# Minibinder candidates against VapC9, one by one

Target, VapC9 PIN-like domain-containing protein from Archaea: MTQQIIIDACGWVAIIDAGINFEIELEHLLGNFELIVLPEITKELEKLNLKRARKNSLLLDLLAKKSNAIDYISHDLRHTDDIIYDLALNQNLAVLTVDKNLKMRLFKSGIDVIEVVQNNHLKLIEGL
Starting design, a minibinder: SEELEEEYRRLNRDAFRVYRRIRRLARNGSGGEAEREIAALKMTLMMMEKQLMMLAEAIEAAQQ

The predicted pose of the binder on its target:
Amino acid sequence: MTQQIIIDACGWVAIIDAGINFEIELEHLLGNFELIVLPEITKELEKLNLKRARKNSLLLDLLAKKSNAIDYISHDLRHTDDIIYDLALNQNLAVLTVDKNLKMRLFKSGIDVIEVVQNNHLKLIEGL
Amino acid sequence: SEELEEEYRRLNRDAFRVYRRIRRLARNGSGGEAEREIAALKMTLMMMEKQLMMLAEAIEAAQQ
Repeated sequence: MTQQIIIDACGWVAIIDAGINFEIELEHLLGNFELIVLPEITKELEKLNLKRARKNSLLLDLLAKKSNAIDYISHDLRHTDDIIYDLALNQNLAVLTVDKNLKMRLFKSGIDVIEVVQNNHLKLIEGL
Repeated sequence: SEELEEEYRRLNRDAFRVYRRIRRLARNGSGGEAEREIAALKMTLMMMEKQLMMLAEAIEAAQQ
């Protein structure tokens, strides 16, 4: 069994800032997993502060090597959080995010959430 | 068929949760109780996988 997972842009930044080995920690939490990347998330990472460009460059290389890009048709969904929520619900993704509102939406809908705890490790919260 | 798809998604999430529980027990548990629980969970997971296959077939049939 392979769990598909999506990580939002702020989630990626939190992982990098904490120095987390996300591959080891996600395998520990999920078993076999597959990273899914939306173009909207890639664009957000590209827009993030230029003084972080070296760290973001390494992240973009890692995403290219370790994740599967998907085209998701989201009719009338314009905000990345709404696209992530709709995709996770319809395709049984787990979601890593630091956004409290998105975490609560996901949790209440039965979607498994991964969060960065104490800026040093990942934690899995199974949805309702 | 929307009801079937929702049932599939829910069962699939539950199957991943059973799978993760098996992994946690195999990592942290020791002794015969852990082994018996793992065997029971593996049986549950196998039944869930069969149910998912039947739901997938029913969904496909409904779409023609």

All structures and binding effects described here are computational inferences, not observations.

## 1. Arg13Gln/Arg20Phe

Q: The first template is the starting design. Two helix 1 arginines of the binder are replaced, one by a neutral polar residue and one by an aromatic. Does this candidate improve on it?

A: It is expected to be a far weaker binder, so the template stays. In the template, the Arg13 side chain hydrogen-bonds to the backbone of target Gly110, while Arg20 forms salt bridges with target Asp112 and Glu126 and packs against Leu30 and Leu124. The candidate has no reliable modelled pose, so its new contacts are unknown. Phe20 has no charge to offer the two acids, a likely part of the problem, but the two mutations are not separated.

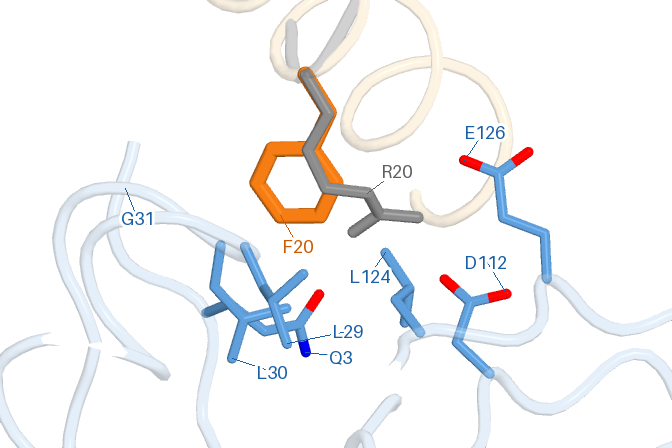
Close-up of Arg20Phe near target Leu30, Asp112, Leu124 and Glu126, with the old side chain gray, the new one orange and the target's residues blue. Here and below, any dashes link polar atoms that lie close in one sampled model; the text goes by what most predictions agree on, which may be fewer bonds.

## 2. Arg17Asn/Arg27Lys

Q: Still in helix 1, Arg17 becomes a shorter neutral residue, and Arg27 becomes another positive one. What happens to binding?

A: The pair is predicted to weaken binding greatly, and neither mutation is kept. Arg17 hydrogen-bonds to the backbone of target Gly110 and Gly127, pairs with Asp112 and packs on Glu126. Arg27 hydrogen-bonds to His28 and packs on it. No dependable pose shows what replaces these contacts. Asparagine cannot form the salt bridge, which probably hurts, though the share due to Arg27Lys is unknown.

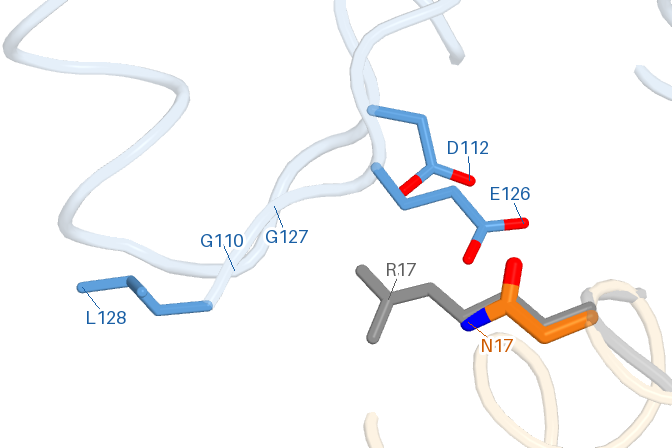
Close-up of Arg17Asn near target Gly110, Asp112, Glu126 and Gly127.

## 3. Glu49Lys/Ala58Met

Q: Attention moves to helix 2 of the binder, where one mutation reverses a charge and the other enlarges a small side chain. Is the template beaten?

A: Yes: the candidate is predicted to strengthen binding, and both mutations enter the template. Glu49 only grazes target Met1, whereas Lys49 packs against it. Position 58 has no lasting contact with the target before or after. Lysine's long side chain may explain the better packing at Met1, but the contacts cannot show how much Ala58Met contributes.

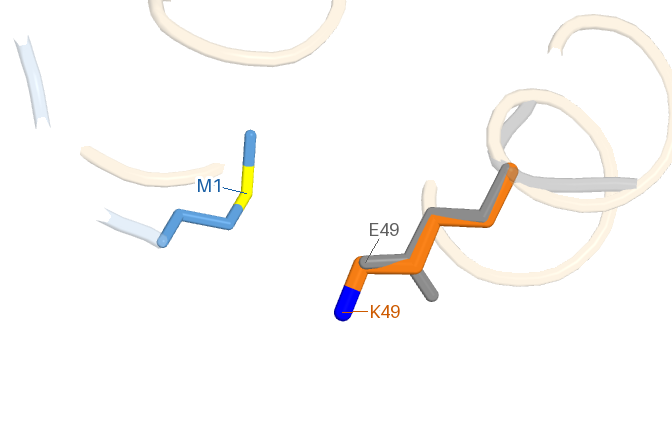
Close-up of Glu49Lys near target Met1.

## 4. Phe16Met/Arg23Tyr

Q: In helix 1, an aromatic gives way to a flexible nonpolar residue, and an arginine to an aromatic. Does the complex hold?

A: This candidate is predicted to destabilize the complex severely; the template is unchanged. Phe16 packs on target Met1, Thr2 and Gln3. Arg23 forms a salt bridge with Glu27, hydrogen-bonds to that residue's backbone and packs on Gly31. The model offers no trustworthy placement for the new side chains. Tyrosine's lack of positive charge opposite Glu27 is one plausible cause, but either mutation could be responsible.

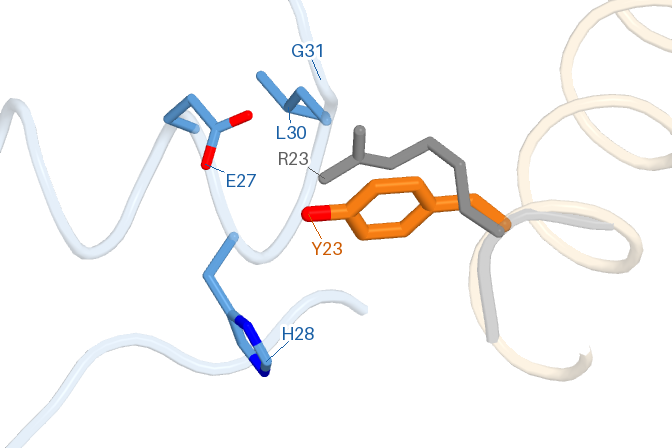
Close-up of Arg23Tyr near target Glu27, His28 and Gly31.

## 5. Asn12Phe

Q: A single mutation in helix 1 swaps a modest polar side chain for a large aromatic one. Help or harm?

A: It is expected to hurt badly, and Asn12 remains in the template. Asn12 packs on target Asn92, a polar partner. With phenylalanine, the pose can no longer be assigned with confidence. A bulky nonpolar ring is probably a poor match for an asparagine neighbour.

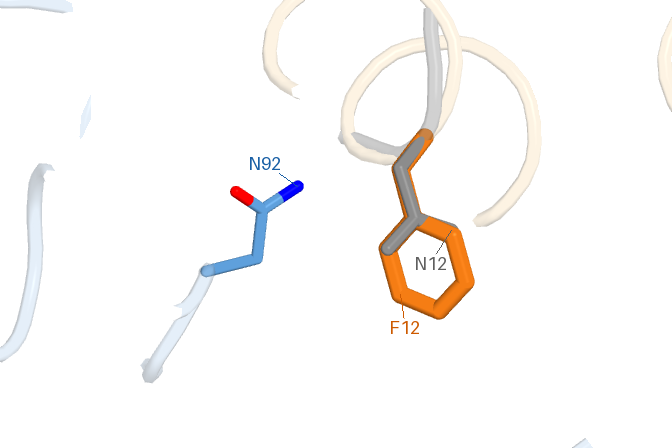
Close-up of Asn12Phe near target Asn92.

## 6. Arg20His

Q: Arg20 in helix 1 is now changed alone, to a smaller ring that is mostly neutral at physiological pH. Can histidine stand in?

A: Apparently not: the candidate is predicted to be a much weaker binder, and Arg20 stays. The arginine bridges to target Asp112 and Glu126 and packs on Leu30 and Leu124. The histidine version yields no pose firm enough to list its contacts. Histidine's shorter reach and weaker positive charge likely serve the acidic pair less well. Here the loss belongs to position 20 alone.

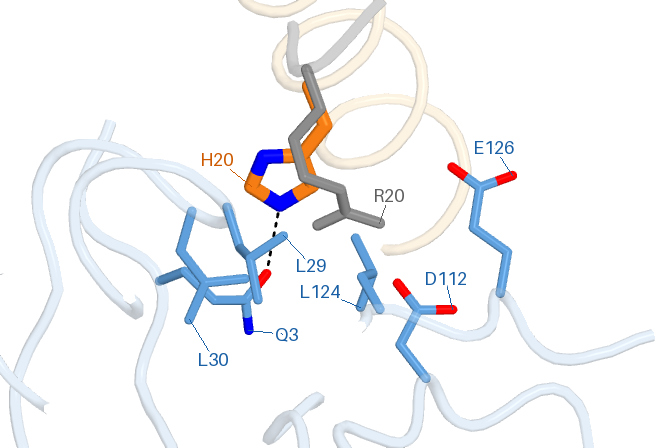
Close-up of Arg20His near target Leu30, Asp112, Leu124 and Glu126.

## 7. Arg9Thr/Arg17Tyr

Q: Two more helix 1 arginines change, one to a small polar residue and the other to an aromatic. How does the candidate fare?

A: It is predicted to weaken binding by a wide margin, and the template carries on unaltered. Arg9 packs on target Asn90 and Asn92, and its own backbone hydrogen-bonds to Asn92. Arg17 has its salt bridge with Asp112, its hydrogen bonds to the backbone of Gly110 and Gly127, and its packing on Glu126. The replacement contacts cannot be read reliably. Tyr17 cannot supply arginine's charge, a likely cost, but Arg9Thr may also contribute.

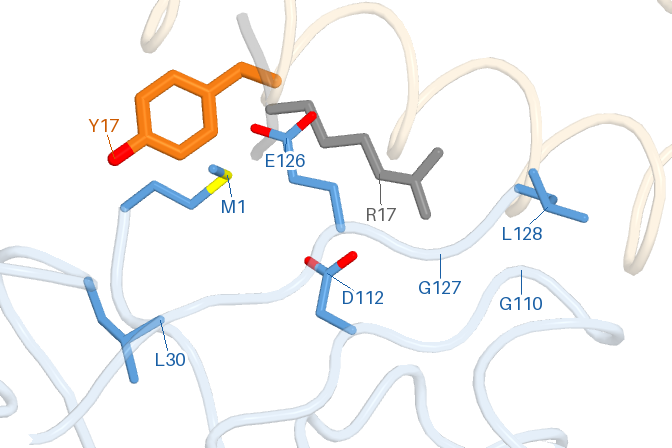
Close-up of Arg17Tyr near target Gly110, Asp112, Glu126 and Gly127.

## 8. Arg17Asn/Arg27Gln

Q: Arg17Asn returns, this time with a neutral glutamine at position 27 of helix 1. Does the new partner change the picture?

A: No, the complex is again predicted to be strongly destabilized, and the template keeps both arginines. Arg17 holds the same contacts with target Gly110, Asp112, Glu126 and Gly127, and Arg27 packs on His28. The candidate's pose is too uncertain to interpret. Losing the charge opposite Asp112 remains a reasonable explanation, while the effect of position 27 is still hidden behind Arg17Asn.

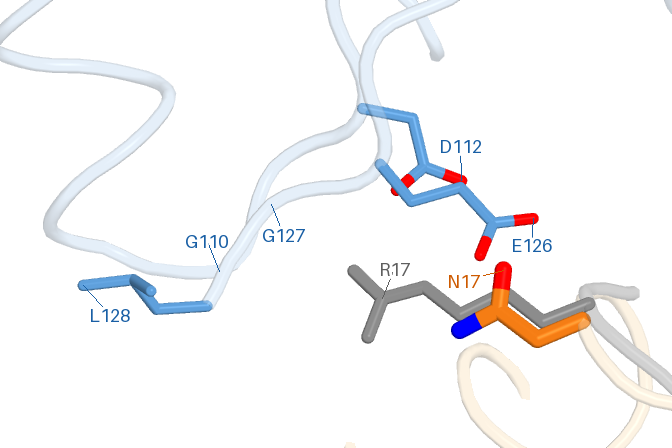
Close-up of Arg17Asn near target Gly110, Asp112, Glu126 and Gly127.

## 9. Asn12Asp/Ala15Ser

Q: Two small changes in helix 1: one adds a negative charge at nearly constant size, the other adds a hydroxyl. What is the effect?

A: The candidate is expected to be a stronger binder, and both mutations join the template. Asn12 packs on target Asn92; Asp12 does so too and adds a hydrogen bond. Position 15 merely brushes Met1 either way. Elsewhere, Arg20 gains a hydrogen bond to Gln3, while Arg9 loses its contacts with Asn92 and Arg13 its hydrogen bond to the Gly110 backbone. The new polar contact at Asn92 may help, though Ala15Ser is not tested separately.

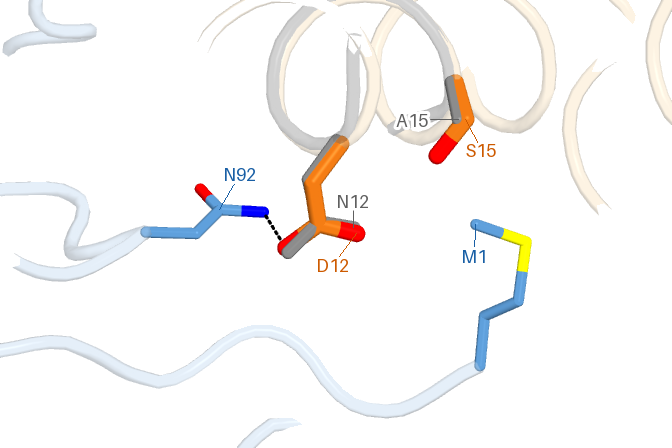
Close-up of Asn12Asp and Ala15Ser near target Met1 and Asn92.

## 10. Leu45Gln

Q: In helix 2, a nonpolar side chain is exchanged for a polar one of similar size. Is this tolerated?

A: It is predicted to weaken binding heavily, so Leu45 stays. Leu45 packs on target Met1, and no credible pose shows Gln45 doing the same. Placing a polar amide against nonpolar methionine is probably unfavourable, and this mutation acts alone.

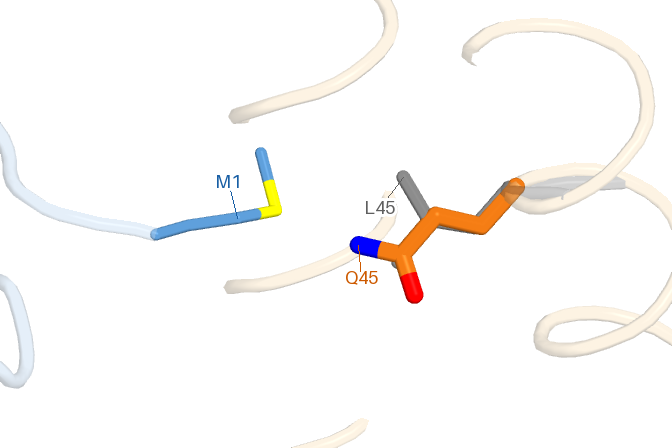
Close-up of Leu45Gln near target Met1.

## 11. Phe16Tyr/Arg17His

Q: Neighbouring helix 1 residues change together: one aromatic gains a hydroxyl, and an arginine becomes histidine. Better or worse?

A: Much worse, according to the predicted binding; the template is retained. Phe16 packs on target Met1, Thr2 and Gln3. Arg17 pairs with Asp112, hydrogen-bonds to the Gly110 backbone and packs on Glu126. What the new side chains touch cannot be settled. Histidine's weaker charge may matter, but this candidate does not isolate it from Phe16Tyr.

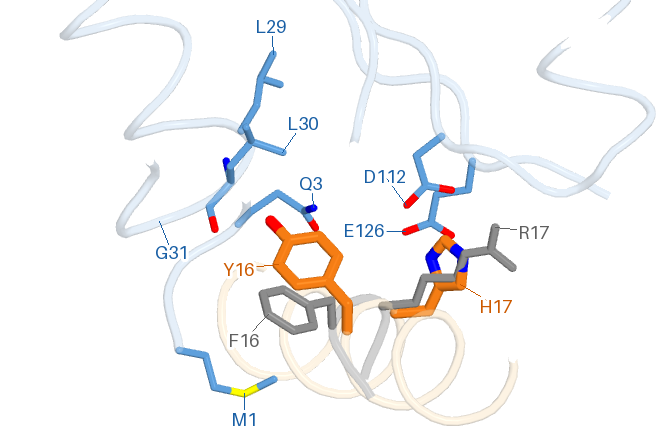
Close-up of Phe16Tyr and Arg17His near target Met1, Gln3, Asp112 and Glu126.

## 12. Arg20Asp

Q: Position 20 in helix 1 now goes from positive to negative. What should follow?

A: The mutation is expected to hurt binding severely, and it is dropped. Arg20 forms salt bridges with target Asp112 and Glu126, hydrogen-bonds to Gln3 and packs on Leu30 and Leu124. No convincing pose emerges for Asp20. An acid placed near two other acids should be repelled, which fits the large predicted loss.

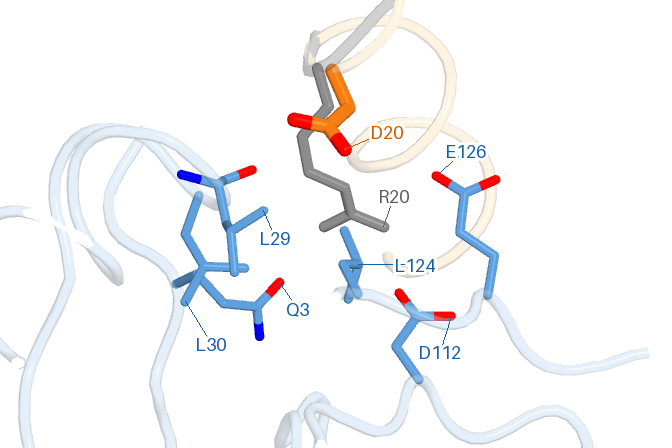
Close-up of Arg20Asp near target Gln3, Asp112, Leu124 and Glu126.

## 13. Arg9Lys/Lys49Ile

Q: One mutation keeps a positive charge in helix 1; the other removes one from helix 2. Does the pair work?

A: The candidate is predicted to be a far weaker binder, leaving the template as it is. Arg9 hydrogen-bonds to the backbone of target Leu89 and packs on Asn90, while Lys49 packs on Met1. Neither replacement has a dependable set of contacts. Isoleucine is nonpolar and could in principle suit methionine, so the contacts do not explain the size of the loss or say which mutation causes it.

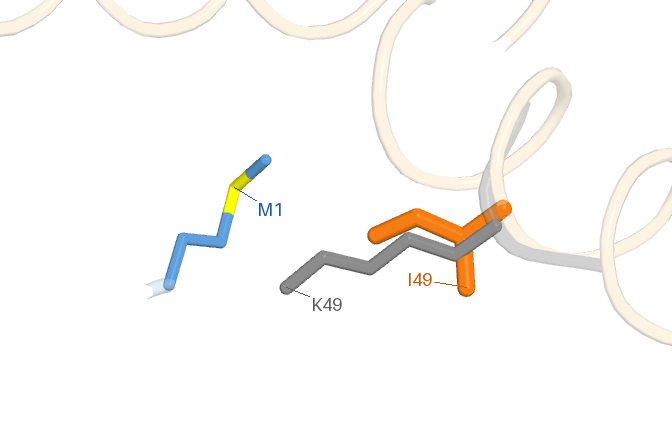
Close-up of Lys49Ile near target Met1.

## 14. Arg13Gln/Arg20Lys

Q: Arg13Gln reappears in helix 1, now beside a mutation that preserves the positive charge at position 20. Is charge enough?

A: The combination is predicted to destabilize the complex strongly, and neither mutation is adopted. In this template Arg13 has only loose contacts around target Ala88 to Asn92 and Gly110. Arg20 keeps its salt bridges with Asp112 and Glu126, its hydrogen bond to Gln3 and its packing on two leucines. The new arrangement is unresolved. Lysine lacks arginine's broad, multiply bonding head group, a possible reason, but Arg13Gln could share the blame.

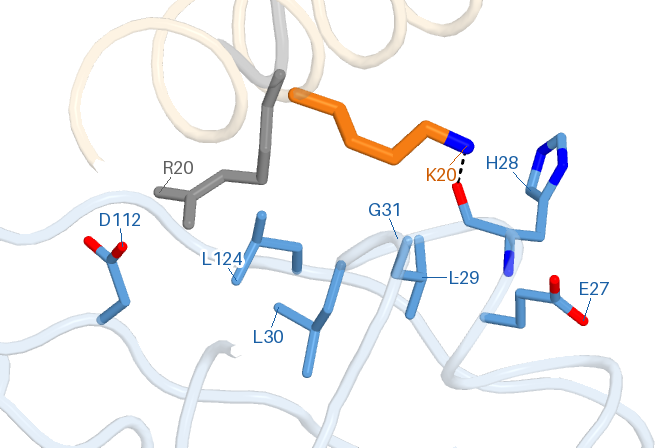
Close-up of Arg20Lys near target Leu30, Asp112 and Leu124.

## 15. Arg9Ile

Q: Arg9 in helix 1 is replaced, alone, by a nonpolar branched residue. Can the charge be spared here?

A: It can: the mutation is predicted to strengthen binding, and Ile9 enters the template. Arg9 hydrogen-bonds to the backbone of target Leu89 and packs on Asn90. Ile9 gives up that hydrogen bond but packs on Asn90 and Gln91, and Arg13 now packs on Ile111. The added packing may outweigh the lost polar contact.

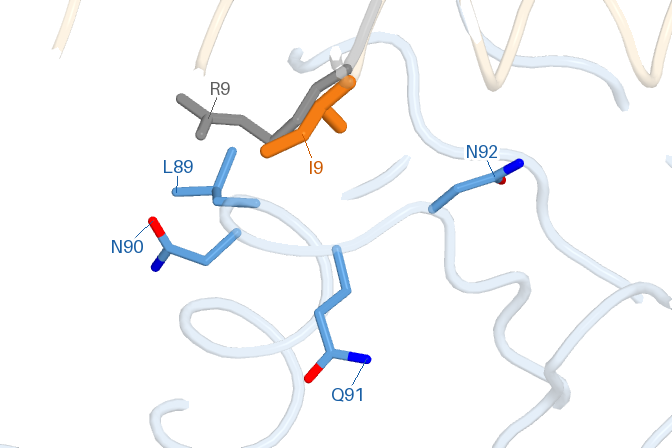
Close-up of Arg9Ile near target Leu89, Asn90 and Gln91.

## 16. Asp12Ala

Q: Asp12 in helix 1 is cut back to a small nonpolar residue. How much does it matter?

A: A great deal, by prediction: the candidate is expected to bind much more weakly, and Asp12 is kept. Asp12 hydrogen-bonds to target Asn92 and packs on it. The alanine version has no pose worth trusting, but alanine's side chain cannot hydrogen-bond, which probably accounts for some of the loss.

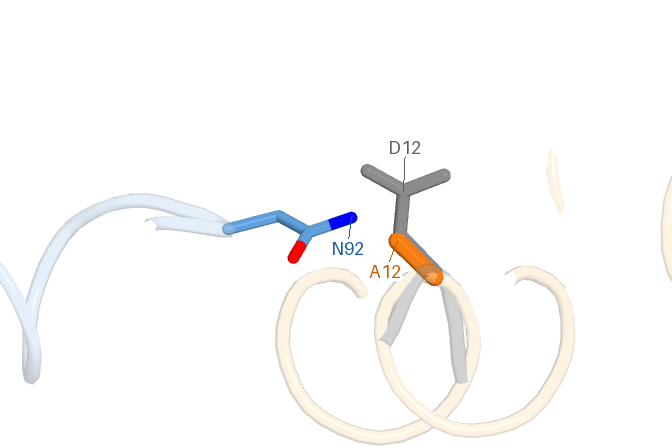
Close-up of Asp12Ala near target Asn92.

## 17. Arg23Ser/Arg24Lys

Q: Adjacent helix 1 arginines change, one to a small neutral residue and one to lysine. Does the template survive the challenge?

A: It does, since the candidate is predicted to weaken binding greatly. Arg23 forms a salt bridge with target Glu27, hydrogen-bonds to its backbone and packs on Gly31; Arg24 only skims Glu126. The altered contacts cannot be determined. Serine is too short and uncharged to replace Arg23's salt bridge, a likely factor, although Arg24Lys is not ruled out.

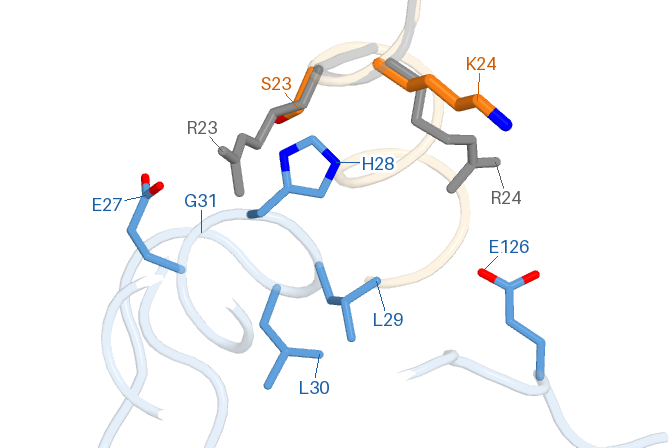
Close-up of Arg23Ser and Arg24Lys near target Glu27, Gly31 and Glu126.

## 18. Arg17His

Q: The histidine seen earlier at position 17 of helix 1 is now tried by itself. Is it harmful without a partner?

A: Yes, the single mutation is predicted to destabilize the complex by a large margin, and Arg17 stays. It pairs with target Asp112, hydrogen-bonds to the Gly110 and Gly127 backbone and packs on Glu126. Histidine's pose is not reliable, but its shorter side chain and weaker charge plausibly fall short.

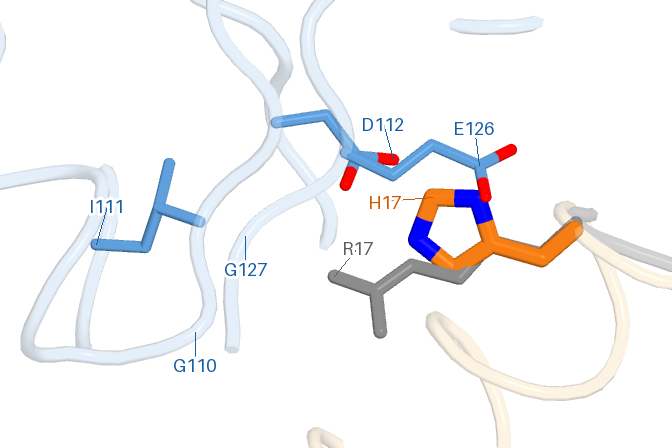
Close-up of Arg17His near target Gly110, Asp112, Glu126 and Gly127.

## The best design

The overall best is the template from candidate 15, carrying Arg9Ile, Asn12Asp, Ala15Ser, Glu49Lys and Ala58Met. It is predicted to bind far more strongly than the starting design.

Final design: SEELEEEYIRLDRDSFRVYRRIRRLARNGSGGEAEREIAALKMTLMMMKKQLMMLAEMIEAAQQ

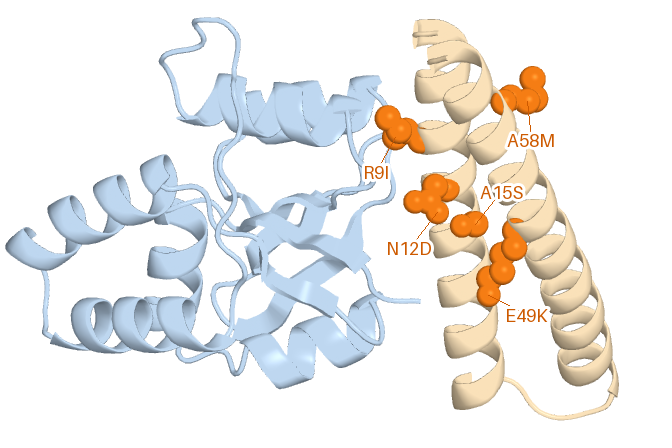
The whole final complex, with the target pale blue, the binder pale orange and the side chains that differ from the start shown as orange spheres.

## What VapC9 wants from a binder

The predictions favor a helix 1 rich in well-placed arginines. Arg17 and Arg20 face target Asp112 and Glu126, and single mutations support keeping both: histidine fails at each, and aspartate also fails at 20. Lysine at 20 remains uncertain because it is tried only with Arg13Gln. Arg23, opposite Glu27, looks valuable, but its replacements always come with another mutation. The same doubt covers Arg13 and Arg27.

Positive charge is not needed everywhere. At position 9, isoleucine is favored over arginine. At position 12, facing target Asn92, a compact polar residue suits best: aspartate is favored, while phenylalanine and alanine are each predicted to be costly.

Around target Met1, the predictions favor nonpolar Leu45 over glutamine. Phe16 packs there too, though methionine and tyrosine are never tested alone. Lys49 also packs on Met1, but its separate value is unproven, as are those of Ser15 and Met58.

The changes to avoid, then, are losing the positive charge at 17 or 20, putting a bulky ring or a bare alanine at 12, and placing a polar amide at 45.